# Reading substitutions in a nanobody against a DUF718 domain protein

The target is a DUF718 domain protein from leotiomyceta: MSDELPRRFAQTIKLKPEHVAEYKQVHARVWPEVLAQNEQCNIRDYSIFYDDQSHYLFASFKYVGTDFASDMKRMAENPRVREWWKMTDAFQESLVPGAVSSESVEPSWWKPIEEVFYQP

The starting nanobody (VHH) is: QVQLQESGGGLVQPGGSLRLSCAASGFTISNYDMGWFRQAPGKEREFVAASRSSSGRTNYADSVKGRFTISTDNAKNTVYLQMNSLNSGDTAVYYCAAALYFSGLTIRPGDAFYWGQGTQVTVSS

The two are predicted to dock like this:
């Protein structure tokens, strides 16, 4: 049935300007454990885009699993992912009031944003 | 601390109406897709309706389309479900849920991070 299209998600956050070069460098060689956890948690087609005028990052991904909340909790329990997040969180400034880190589910560190158009 | 509190359930005759309310605290509903689910005895929890208040979009399960209306009051941080033309198939515990934004406005049970305690709706023949 064609109504089983992958769920899609998009997020945004601000990148601290003084950390742009380092952010790009660490994402050129993301730790294998982080990549494996993304795949194991049913994340696909994960992209992060950077706009150097606004200093915003934009991320999108597809989710192909059945229990997103459980998969995200499982991801947050992985020590290597938490270590990765501590590093990347330090480069970023959340747009969500009260957010403190990627390790907290609420308020979210990255701001969820609405998909307004999709053509497969 | 996050909480969703449903109210407005009860006993109603076939063809009757009820309005469910879901008051949220500890988060802002306009940052989420808000939805209603229901679960009849011995059945799986099923999607009923969802609202994305930031865009005004709504979506409904086929079984309730045209009879039920989801709405939000962002100032009261509350989500509503107006249920009209009720029949025995609508008897269930109704749950309010909050999920992060996804493509499409169909909330699966696994998408929801927060759930209410549920309110019973009984349509007696």

The site on the target combines strand residues Arg7, Arg8 and Phe9, a hydrophobic helical patch of Phe68, Ala69 and Met72, and loops bearing the acidic Glu106 and Glu114. The nanobody's CDR3 covers the strand and patch, while CDR1 and CDR2 reach the glutamates.

Numbering is sequential along each chain rather than by an antibody scheme, and residues belong to the nanobody unless marked as the target's. All structures and binding changes come from computation, not measurement.

## 1. R108S and G110R

This pair is predicted to impair binding. In the starting CDR3, Arg108 lies against target Arg7 despite their shared charge, and Gly110 forms backbone hydrogen bonds with target Phe68 and Ala69. Serine removes one positive charge and arginine adds another, but the model cannot place this variant reliably. The start remains the working design.

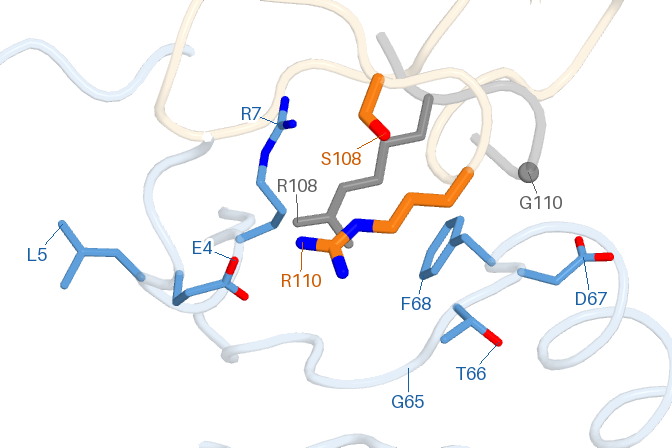
G110R and R108S are shown with old side chains in gray, new ones in orange, and target residues, including Arg7 and Phe68, in blue. Each close-up shows one of several predicted models, with close polar atoms joined by dashes; the text goes by what most predictions agree on, which may be fewer bonds.

## 2. R52K and G110E

Predicted affinity is lower. Arg52 in CDR2 forms a salt bridge with target Glu114, which the shorter lysine may reach less easily, while Glu110 would bring a negative charge near target Asp67. Both explanations are tentative because the new pose is uncertain.

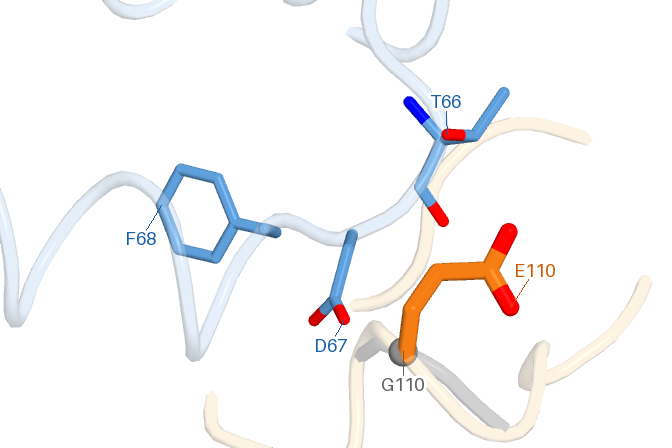
G110E is overlaid on the earlier pose beside target Thr66, Asp67 and Phe68.

## 3. Y32K, R108S, G110R and A112V

These substitutions bring a large predicted gain and define the new working design. In CDR1, Tyr32 packed against and hydrogen-bonded to target Glu106; Lys32 now pairs with its charge in a salt bridge. Ser108 only grazes target Arg7. Arg110 keeps the backbone bond to target Phe68, adds hydrogen bonds to the backbone of target Leu5 and Gly65, and rests against target Thr66 and the like-charged Arg7. Val112, like the alanine before it, just brushes target Ala69.

Since R108S and G110R alone gave a predicted loss, the reversal depends on Y32K, A112V or both. The new salt bridge is a plausible cause, though no design isolates it.

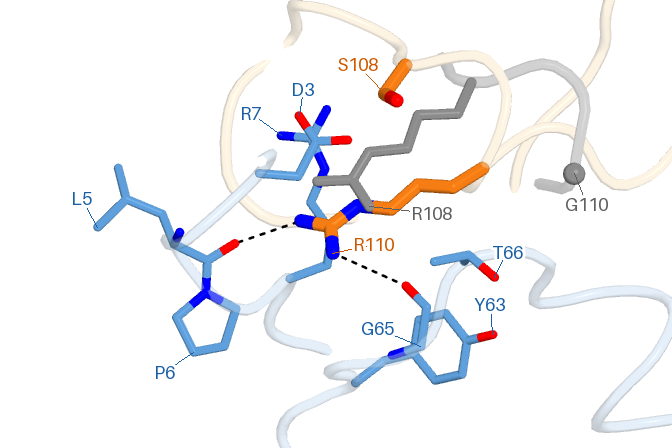
G110R and R108S appear with target residues including Leu5, Arg7, Gly65 and Thr66.

## 4. F27Y and S55K

Predicted binding is much weaker. Phe27 in CDR1 sits against target Glu106, and Ser55 in CDR2 hardly reaches target Glu114. A hydroxyl and a positive charge look reasonable beside these acids, yet no dependable pose emerges, and the contacts leave the loss unexplained.

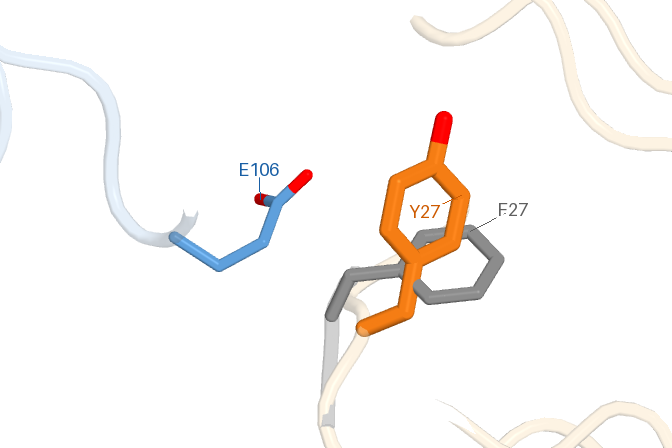
F27Y is superimposed on the earlier pose next to target Glu106.

## 5. I107D and Y114H

The result is a large predicted loss. In CDR3, Asp107 turns a marginal contact into a salt bridge with target Arg7 and also engages target Met1. However, His114 gives up the tyrosine's hydrogen bond and packing with target Glu106. Phe113 also leaves target Phe68 and Ala69, and Thr106 loses its backbone bond to target Arg7. These losses apparently outweigh the new charge pair.

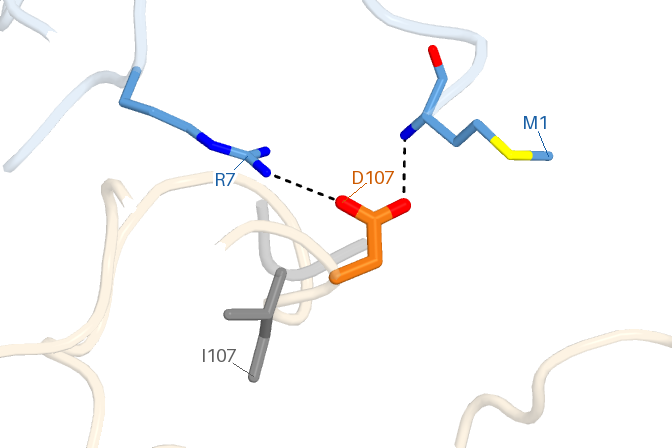
I107D is shown with target Met1 and Arg7.

## 6. Y101K and S108D

Predicted affinity falls sharply. Tyr101 in CDR3 lies against target Pro112, a nonpolar contact that may suit lysine poorly. Ser108 skims both target Asp3 and Arg7, so aspartate could meet repulsion as well as attraction. The modelled pose is too uncertain to tell.

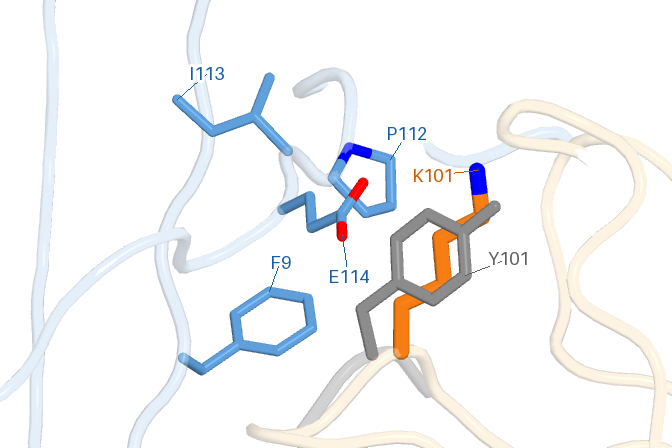
Y101K appears beside target Phe9, Pro112, Ile113 and Glu114.

## 7. G26R and T106Y

This design is predicted to impair binding greatly. Little changes locally: position 26 in CDR1 still only grazes target Glu106, and Tyr106 retains the backbone bond to target Arg7. Farther away, Tyr114 loses its hold on target Glu106 and Phe113 parts from target Val105, suggesting an indirect cost.

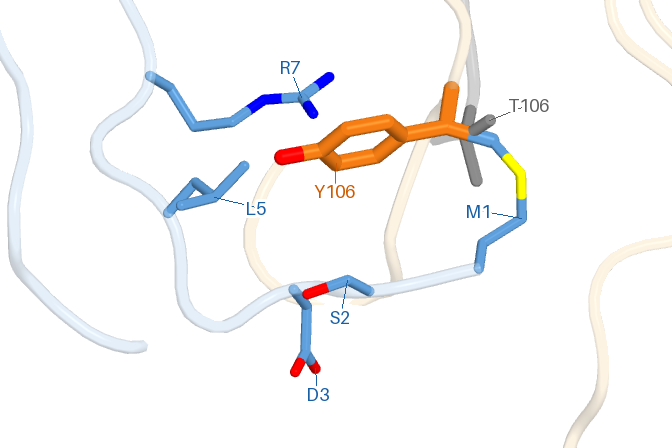
T106Y is shown with target residues including Met1, Asp3 and Arg7.

## 8. Y101K and D111F

Binding is expected to be far weaker. Asp111 in CDR3 packs against target Arg7 and forms a salt bridge that phenylalanine cannot supply. Lysine again replaces the ring beside target Pro112. With no reliable pose, either substitution could be responsible.

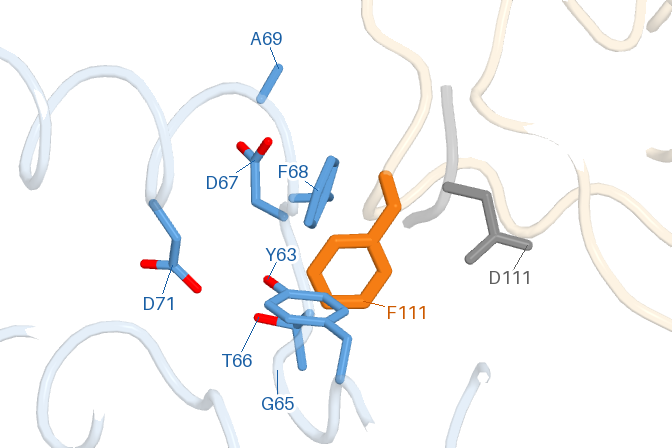
D111F is overlaid on the earlier pose near target Tyr63, Asp67 and Phe68.

## 9. K32D and Y114K

A large predicted loss follows. Lys32 and Tyr114 both hold target Glu106. Aspartate would probably repel that glutamate, and lysine at 114, although complementary in charge, lacks the tyrosine's flat packing surface. The new contacts cannot be assigned with confidence.

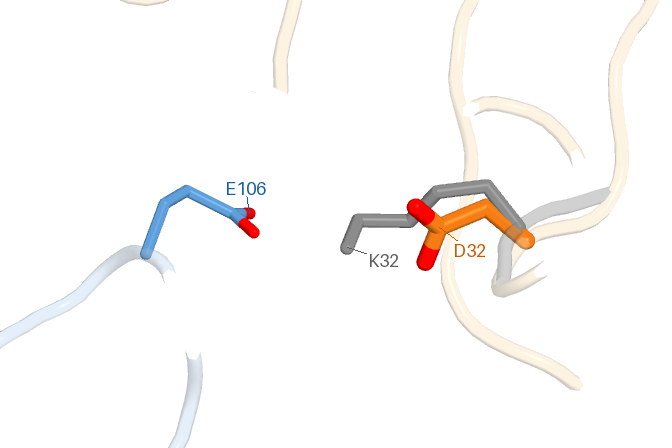
K32D is placed on the earlier pose beside target Glu106.

## 10. Y101F and T106H

This pair is predicted to improve binding, and the variant replaces design 3 as the working design. Phe101 still rests on target Pro112, suggesting that the tyrosine hydroxyl is dispensable. His106 loses the threonine's backbone bond to target Arg7 and keeps only a glancing contact. Neither change clearly explains the gain.

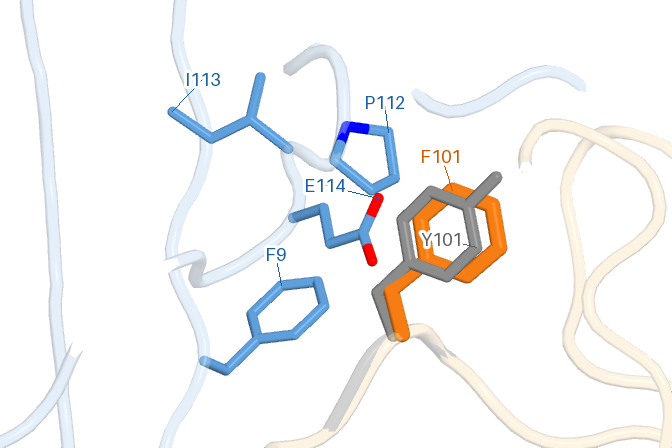
Y101F is shown with target Phe9, Pro112, Ile113 and Glu114.

## 11. V112G and Y114E

Predicted affinity is much lower. Val112 has little contact with target Ala69, but glycine could loosen CDR3. Glu114 replaces a hydrogen-bonding partner of target Glu106 with a like charge. Both effects are conjectural, as the model finds no convincing placement.

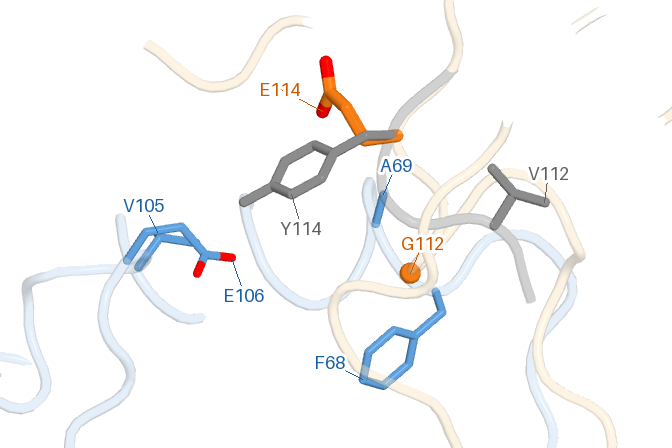
Y114E and V112G are overlaid on the earlier pose with target Phe68, Ala69, Val105 and Glu106.

## 12. F101M and I107L

Predicted binding is stronger, and both substitutions enter the working design. Where Phe101 packed against target Pro112, the flexible Met101 extends along target Pro112, Ile113 and Glu114. This broader fit may offset two lost contacts, Leu100 with target Phe9 and Phe102 with target Phe68. Neither isoleucine nor leucine at 107 touches the target consistently, though an effect on loop shape is possible.

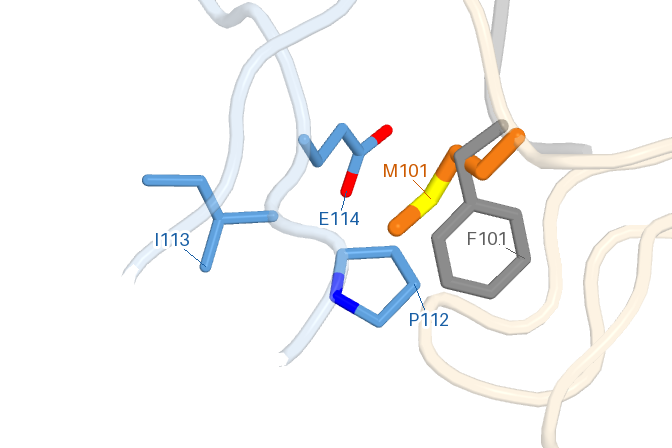
F101M appears alongside target Pro112, Ile113 and Glu114.

## 13. K32Y, M101Y, L105I and F113M

Together these give a large predicted loss. Tyr32 trades the salt bridge with target Glu106 for a hydrogen bond, and Tyr101 packs only against target Glu114. Met113 keeps target Phe68 and Ala69 but misses target Met72 and Val105, while position 105 still makes no lasting contact. Leu100, Phe102 and His106 recover earlier contacts, apparently too little to compensate.

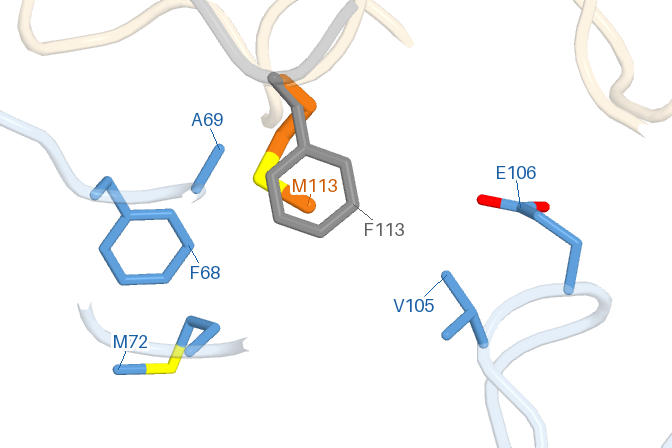
F113M is shown with target Phe68, Ala69, Met72, Val105 and Glu106.

## 14. K32R, R57Y, D111Y and Y114K

Computed affinity drops steeply. Arg32 lies against target Pro112 instead of pairing with target Glu106, and Lys114 finds no stable partner, so positive charge alone does not seem to secure that glutamate. Tyr111 packs against target Arg7 and Tyr63 but forfeits the salt bridge, and Arg110 loses its bonds to the backbone of target Asp3 and Leu5. Position 57 stays peripheral. New contacts, including a hydrogen bond from Ser54 to target Glu114, do not rescue the design.

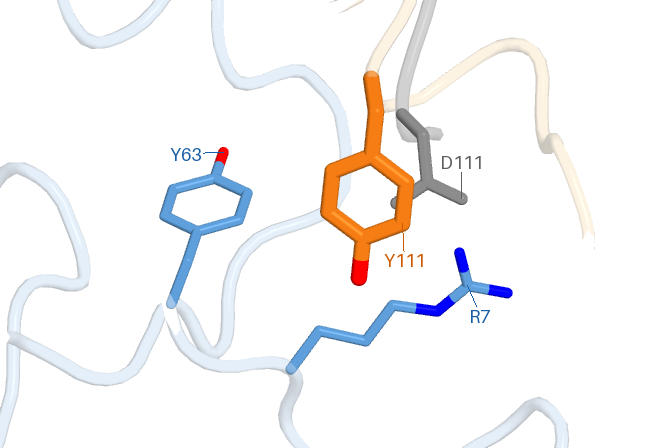
D111Y appears with target Arg7 and Tyr63.

## 15. R52F, S103D, F113L and Y114R

This set is predicted to impair binding severely. It alters Arg52's salt bridge with target Glu114, Ser103's hydrogen bonding to the backbone of target Arg8, Phe113's packing on the hydrophobic patch and Tyr114's grip on target Glu106. No trustworthy pose results, and the individual effects cannot be separated.

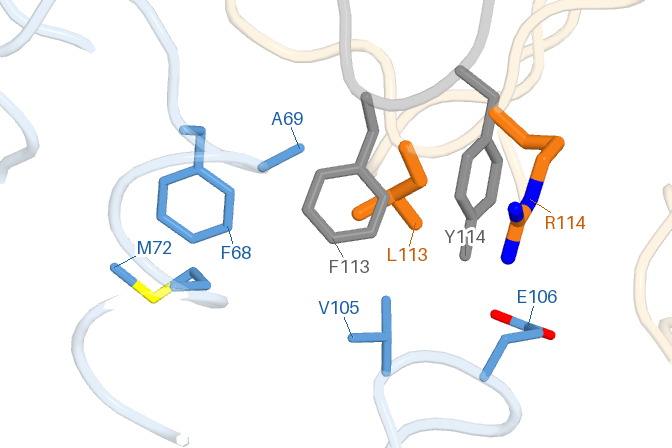
F113L and Y114R are superimposed on the earlier pose near target Phe68, Met72, Val105 and Glu106.

## The resulting nanobody

Design 12 is the best overall, with a confidently modelled interface and much higher predicted affinity than the start. It carries Y32K, Y101M, T106H, I107L, R108S, G110R and A112V.

Its sequence is: QVQLQESGGGLVQPGGSLRLSCAASGFTISNKDMGWFRQAPGKEREFVAASRSSSGRTNYADSVKGRFTISTDNAKNTVYLQMNSLNSGDTAVYYCAAALMFSGLHLSPRDVFYWGQGTQVTVSS

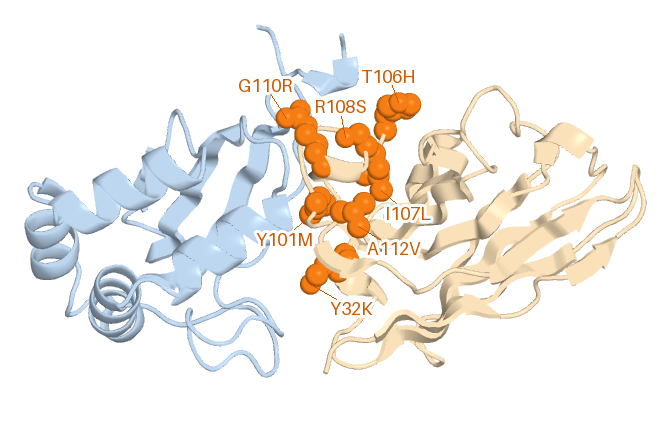
The whole complex shows the target in pale blue and the nanobody in pale orange, with side chains that differ from the start as orange spheres.

The predictions favor well-placed charge pairs: Lys32 with target Glu106, Arg52 with target Glu114, and Asp111 with target Arg7. They also favor a hydrophobic CDR3 surface, with aromatic Phe113 across the helical patch, Leu100 against target Phe68, Phe102 against target Arg7 and Phe9, and a flexible, nonpolar residue at 101. Small, polar Ser103 and long Arg110 hydrogen-bond to the target backbone, although Arg110 is favored only in combination. The rings of Phe27 and Tyr114 pack against target Glu106.

The predictions argue against lysine at 101, removing the salt bridges and, most consistently, replacing Tyr114. Because every design changes several residues, these preferences are inferred from combinations.